The starting design is a 63-residue helical minibinder that lays its third and fourth helices across the β-strands of an archaeal ester cyclase. All structures and effects described here come from a structural model, so they are plausible predictions that no experiment has checked.

Target sequence: MDAESGWEPRRGAFRVPKALAEGGGDSMSVEENLRVIEAAQKALNDRDLDRFETLHLNSVVQRDPQNPQGIKGPKAIRASLTPFLKAFPDIRLVTETQFGAGDWVTQLGHMRGTNTGPLEMPGGPTIPATNKSVRMPVALIAKLEGGKFAEINLYFDQAGLMTQLGLTPQGPPPRKP

Starting binder: MSEFLRELLEDLEAYSPEELREYLDSWDFFRFVIEAKPLLRDEEFFRQFYEIIREARERARRA

Backbone model:
Amino acid sequence: MDAESGWEPRRGAFRVPKALAEGGGDSMSVEENLRVIEAAQKALNDRDLDRFETLHLNSVVQRDPQNPQGIKGPKAIRASLTPFLKAFPDIRLVTETQFGAGDWVTQLGHMRGTNTGPLEMPGGPTIPATNKSVRMPVALIAKLEGGKFAEINLYFDQAGLMTQLGLTPQGPPPRKP
Amino acid sequence: MSEFLRELLEDLEAYSPEELREYLDSWDFFRFVIEAKPLLRDEEFFRQFYEIIREARERARRA
């Protein structure tokens, strides 16, 4: 049994040999897909959640830090936004860079807003508004089919968000002299 | 920095600006990004990955 690809997975590197992408390199609509993720961001920033839903296939699955197993369907994804929109009524999503290949798009950006609403924590209590402003990096990696989201992978730094809100878990108290 | 990110950075730095532009729009690069998905939940990894890709896109644009 020999090494068929000429590369070694044991190196721990996630290198992709140049030859692997032949089947996926024929993207005729990368710019159309990028317009869809821009439209989705605009719909969220405009609070047009009906428009936001229409950009998703009924079969869409989203994975994110709070839903690593995935949530299915446009209505469930919309519902997953409600705690954020309540906690940060002025939330804005800002794109830093975006790019695509084949049916996949990536958007790197951040969200910013002020926590003027209650924060609903999974598995924890509802926390009163902190009135702190935040800027949180966000990455989106998504697959589109027919100009609609088929798979969404969302990434953000939850611990960094908590720190900015002043909600770090109980740290060691200062020692008293 | 993780070995994953160190090797990514080395690969990106080896490209000329023109090659980098083509690579960053390629399926090869997207497969690499997709393979990174489970790692992106770590905050330090995410921050470093984000900056590496952003800087690479900026270099490709300036060329």

The binder's Ile34, in helix 3, rests against the target's Trp104. What does Ile34→Met do?

Predicted affinity rises, and this becomes the working design, the base for further mutations. Met34 still meets Trp104, but the binder shifts: its Arg57 gains a hydrogen bond to the target's Thr97, and its Phe30 leaves the target's Gly100. The flexible, unbranched methionine may let the helices settle more comfortably.

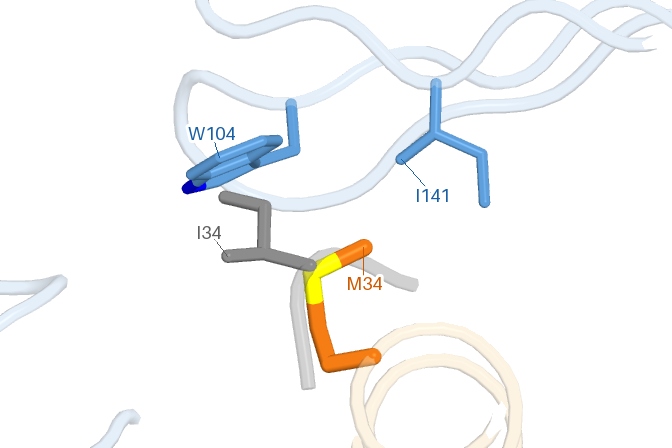
Ile34→Met beside the target's Trp104 and Ile141, with the old side chain gray, the new one orange and target residues blue. Here and below, any dashes link polar atoms that lie close in one sampled model; the text follows the consensus of the predictions, so the two can differ.

Tyr15 lies in a binder loop and has no lasting contact with the target. Does Tyr15→Val matter?

The calculation disfavors it, so Tyr15 stays. Valine makes no stable contact either, and the interface does not explain the loss.

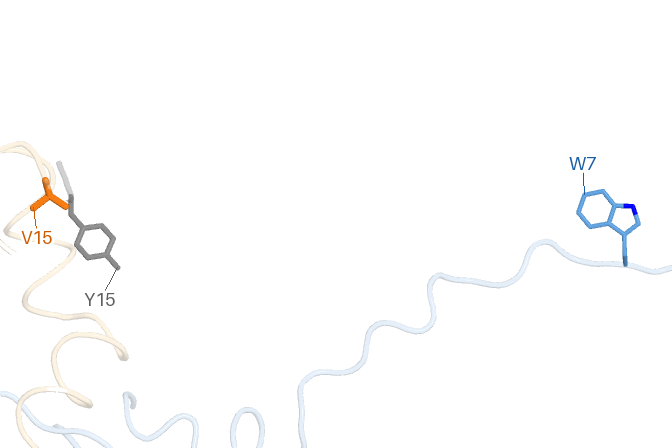
Tyr15→Val, shown with the target's Trp7.

The binder's Phe32, in helix 3, has no regular target partner, while Arg54, in helix 4, grazes the target's Glu96 and Leu108. How does a design with Phe32→Arg and Arg54→Thr fare?

The pair is predicted to boost binding, and both are kept. Arg32 stays off the target, while Thr54 sits against Leu108. A short side chain may fit that leucine more neatly, although neither mutation can be credited alone.

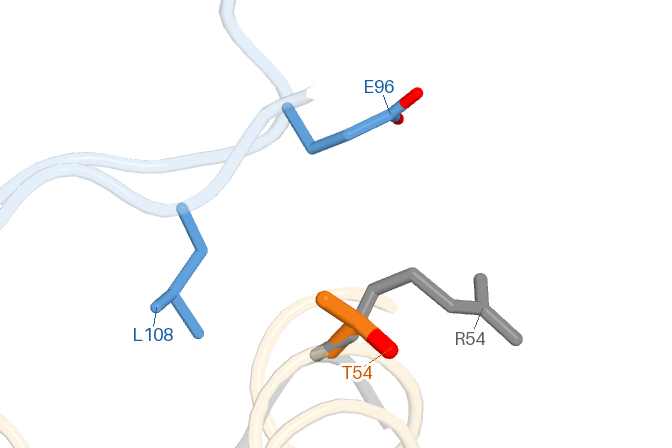
Arg54→Thr near the target's Glu96 and Leu108.

In the working design, Trp27 of helix 3 leans on the target's Pro17. What follows from Trp27→Pro?

The calculation favors it, and Pro27 is carried forward even though it makes no persistent target contact. Proline is often comfortable near the start of a helix, so the benefit may lie in the binder's own shape.

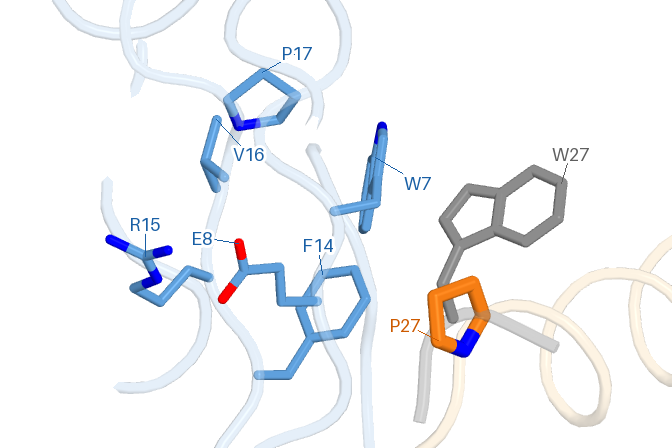
Trp27→Pro with the target's Phe14, Arg15, Val16 and Pro17.

Tyr50, in binder helix 4, covers the target's Leu108, Gly109 and Pro137 and hydrogen-bonds to the Gly109 backbone. What is the effect of Tyr50→Glu?

Predicted affinity falls sharply, and Tyr50 is retained. The model can no longer place the binder reliably. Glutamate probably costs both the ring's packing and its hydrogen bond, while bringing a charge onto a largely nonpolar patch.

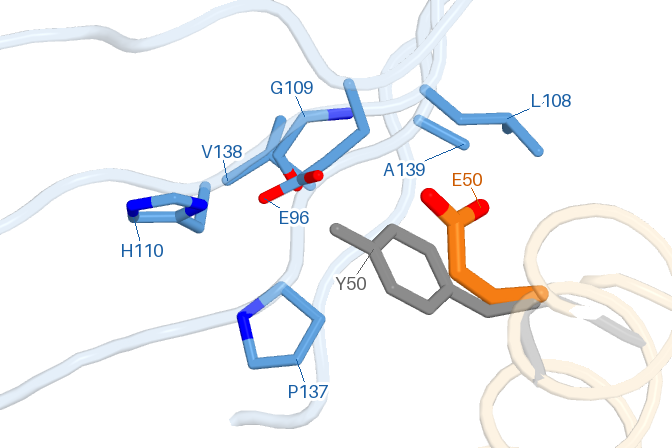
Tyr50→Glu laid onto the earlier pose, by the target's Leu108, Gly109 and Pro137.

One turn away, the binder's Arg47 forms a salt bridge with the target's Asp157. What happens when Arg47→Lys accompanies Tyr50→Glu?

This design is strongly disfavored by the calculation and is set aside. Its placement on the target is uncertain. Tyr50→Glu alone suffices for such a loss, so little can be learned about Lys47.

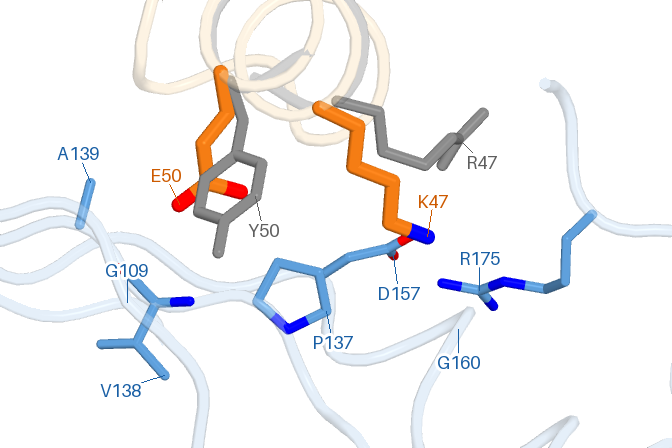
Arg47→Lys and Tyr50→Glu overlaid on the earlier pose, with the target's Gly109, Pro137 and Asp157.

Lys37, in binder helix 3, lies along the target's Ile141, forms a salt bridge with Glu151 and makes a backbone hydrogen bond to Tyr155. How does Lys37→Tyr compare?

It is predicted to diminish binding greatly, so Lys37 remains. No dependable bound arrangement emerges. A neutral ring cannot replace the salt bridge and may be too broad for the space.

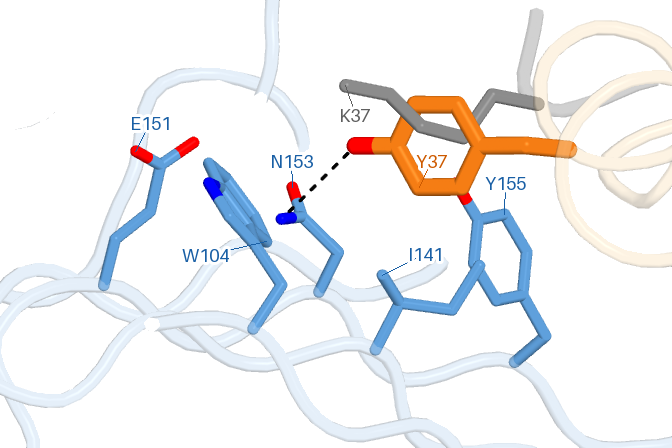
Lys37→Tyr among the target's Ile141, Glu151 and Tyr155.

The binder's Leu40, also in helix 3, touches the target's Tyr155. What comes of Leu40→Trp?

Predicted affinity falls steeply, and the mutation is dropped. The model finds no convincing way to seat the binder, perhaps because the bulky indole crowds Tyr155.

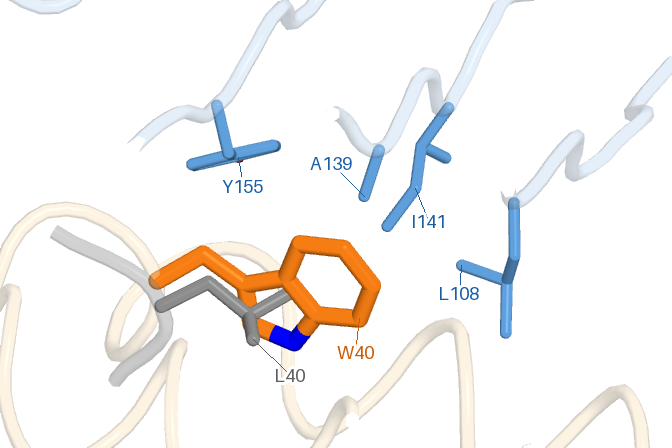
Leu40→Trp with the target's Ala139, Ile141 and Tyr155.

In binder helix 4, Tyr50 spans the target's Leu108, Gly109 and Pro137, while Arg57 contacts the target's Thr97 and Phe99, hydrogen-bonding to the former. What do Tyr50→Met and Arg57→Lys do together?

They are predicted to diminish binding, and neither is kept. Met50 reaches only Leu108, Lys57 retains both neighbors, and both hydrogen bonds disappear. The binder's Thr54 also loses touch with Leu108. Reduced coverage at position 50 is a plausible cause, but the two effects are not separated.

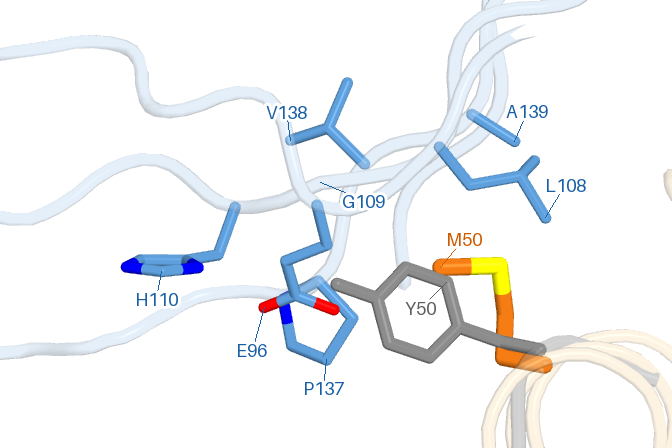
Tyr50→Met near the target's Leu108, Gly109 and Pro137.

Neither Glu22 in binder helix 2 nor Phe49 in helix 4 consistently touches the target. Where do Glu22→Ala and Phe49→Asp lead?

The calculation heavily disfavors the pair, leaving the working design unchanged. The binding geometry becomes uncertain, which lost contacts cannot explain. Phe49 may support the binder's core, where aspartate would be disruptive, though Ala22 could contribute too.

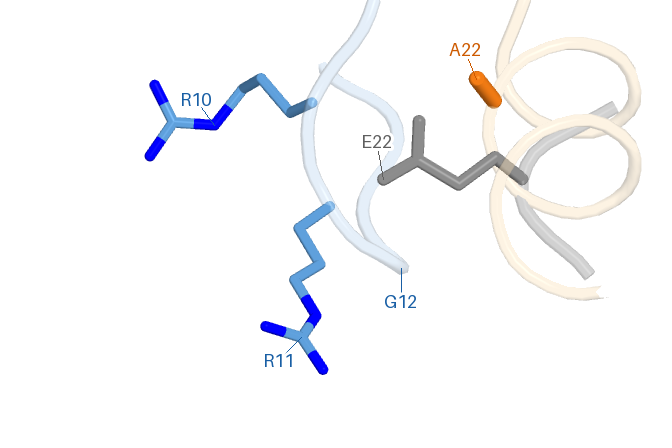
Glu22→Ala superimposed on the earlier pose, with the target's Arg10, Arg11 and Gly12.

Glu44, in binder helix 4, has no stable partner on the target. What does the charge reversal Glu44→Arg bring?

Predicted affinity is about the same, and Glu44 stays. Arginine does not engage the target either, which suggests that charge matters little here.

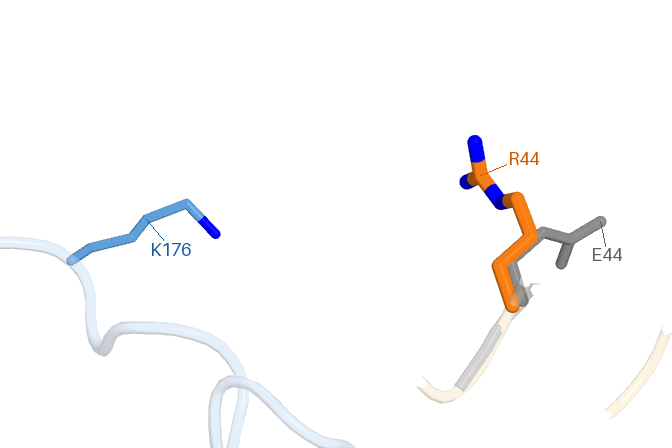
Glu44→Arg, shown with the target's Lys176.

And what of Glu44→Asp, which keeps the charge but shortens the side chain?

The calculation has no clear preference, so the mutation is not adopted. Asp44 likewise stays clear of the target, consistent with a tolerant position facing solvent.

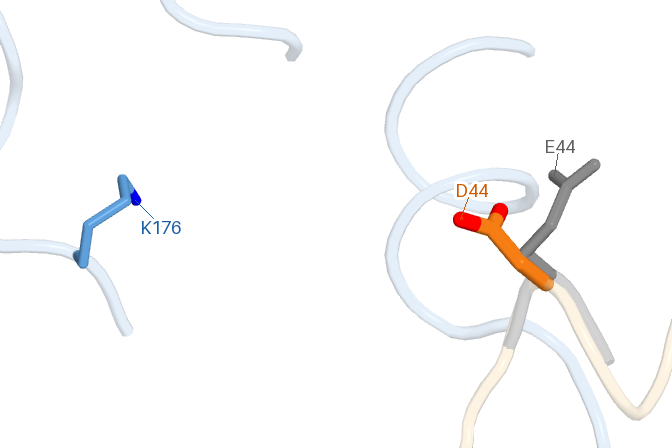
Glu44→Asp, shown with the target's Lys176.

Asp25, in binder helix 2, makes no sustained target contact. How does Asp25→Trp turn out?

Predicted affinity falls a long way, and Asp25 is retained. Trp25 reaches the target's Leu34 and Phe99, and the binder moves. Its Tyr50 and Arg57 gain hydrogen bonds to the target's Glu96, but Arg57 leaves Phe99. The added contacts may come at the price of a poorer overall fit.

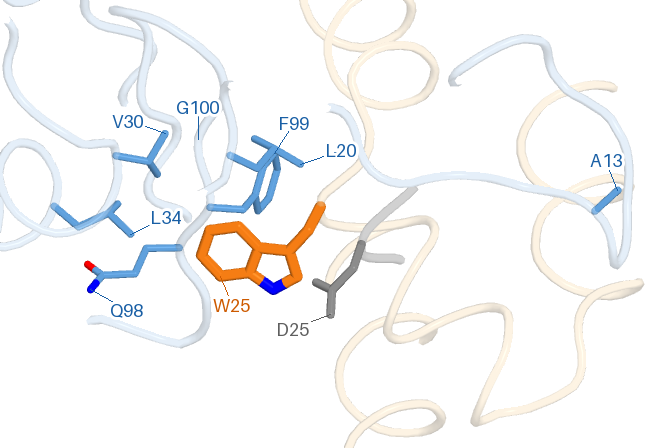
Asp25→Trp with the target's Leu34 and Phe99.

The binder's Leu40 meets the target's Tyr155, and its Arg57 lies on the target's Thr97 and Phe99, with a hydrogen bond to Thr97. What results from Leu40→Ala with Arg57→Tyr?

Predicted affinity rises, and both join the working design. Ala40 still touches Tyr155, and Tyr57 keeps both neighbors without the hydrogen bond. The binder's Lys37 now reaches the target's Asn153, and its Glu43 hydrogen-bonds to the backbone of the target's Ala159. Alanine may allow a closer approach, and tyrosine may suit the Phe99 ring, but their shares are unknown.

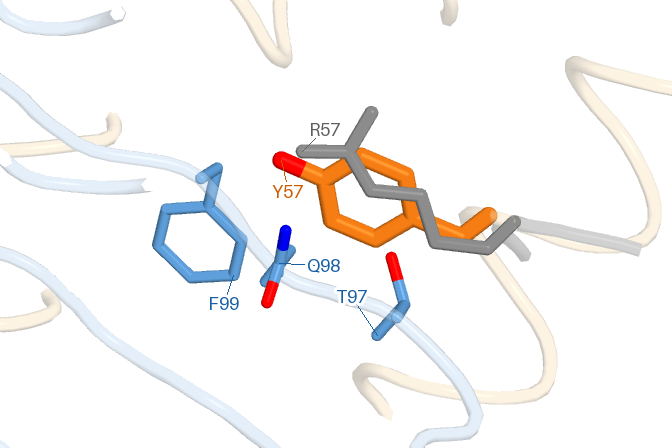
Arg57→Tyr beside the target's Thr97, Gln98 and Phe99.

The binder's Lys37 now nestles among the target's Trp104, Ile141 and Asn153, keeping its links to Glu151 and Tyr155. How does Lys37→Tyr do in this setting?

It is again strongly disfavored by the calculation, and lysine stays. The binder has no well-defined position, suggesting that the site still calls for a slender, positive side chain.

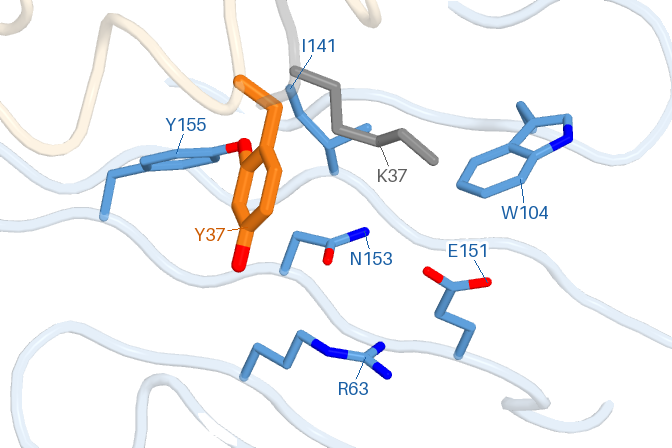
Lys37→Tyr among the target's Trp104, Ile141, Glu151 and Asn153.

With the binder's Lys37 paired to the target's Glu151, and its Tyr57 against the target's Thr97 and Phe99, what do Lys37→Glu and Tyr57→Arg do?

They are predicted to diminish binding severely, and both are discarded. The model gives no trustworthy complex. Earlier designs accommodate Arg57, so repulsion between Glu37 and Glu151 is the likelier cause, although it is not tested alone.

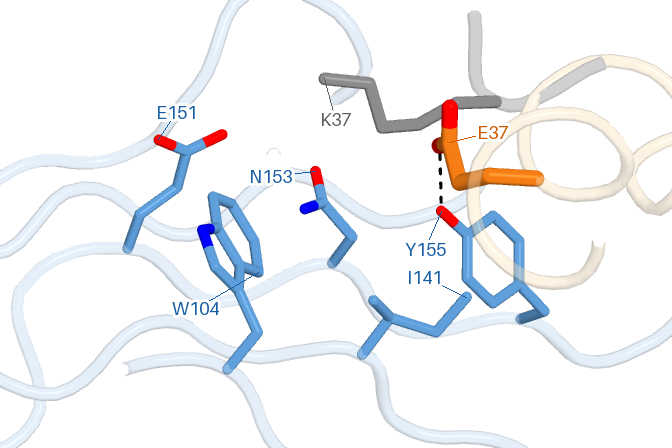
Lys37→Glu with the target's Trp104, Glu151 and Tyr155.

The best design overall carries Trp27→Pro, Phe32→Arg, Ile34→Met, Leu40→Ala, Arg54→Thr and Arg57→Tyr, and its predicted affinity is far above that of the start.

Final binder: MSEFLRELLEDLEAYSPEELREYLDSPDFFRRVMEAKPLARDEEFFRQFYEIITEAYERARRA

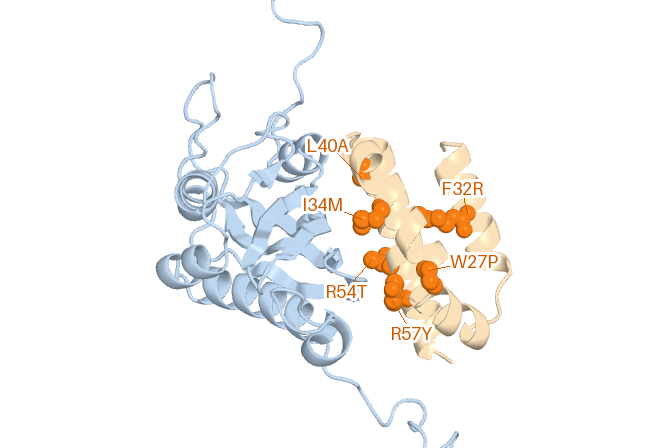
The final complex, with the target pale blue, the binder pale orange and side chains that differ from the start as orange spheres.

Against this target, the predictions favor nonpolar and aromatic side chains spread over the strands. The binder's Phe29, Phe30, Val33, Ile53 and Tyr57 gather around the target's Phe99, and its flexible Met34 meets the target's Trp104. The binder's Phe46 covers the target's Pro137 to Ala139, Tyr155 and Phe156. The clearest preferences are for lysine at binder position 37, opposite the target's Glu151, and tyrosine at 50, which both packs and hydrogen-bonds at the target's Gly109. Pro27 is also favored, while Arg32 with Thr54, and Ala40 with Tyr57, are supported only as pairs. Position 44 accepts either charge.

The predictions argue against tryptophan at binder positions 25 and 40, tyrosine or probably glutamate at 37, and glutamate at 50. They also suggest care with the binder's Tyr15 and possibly Phe49, since a residue can matter without touching the target.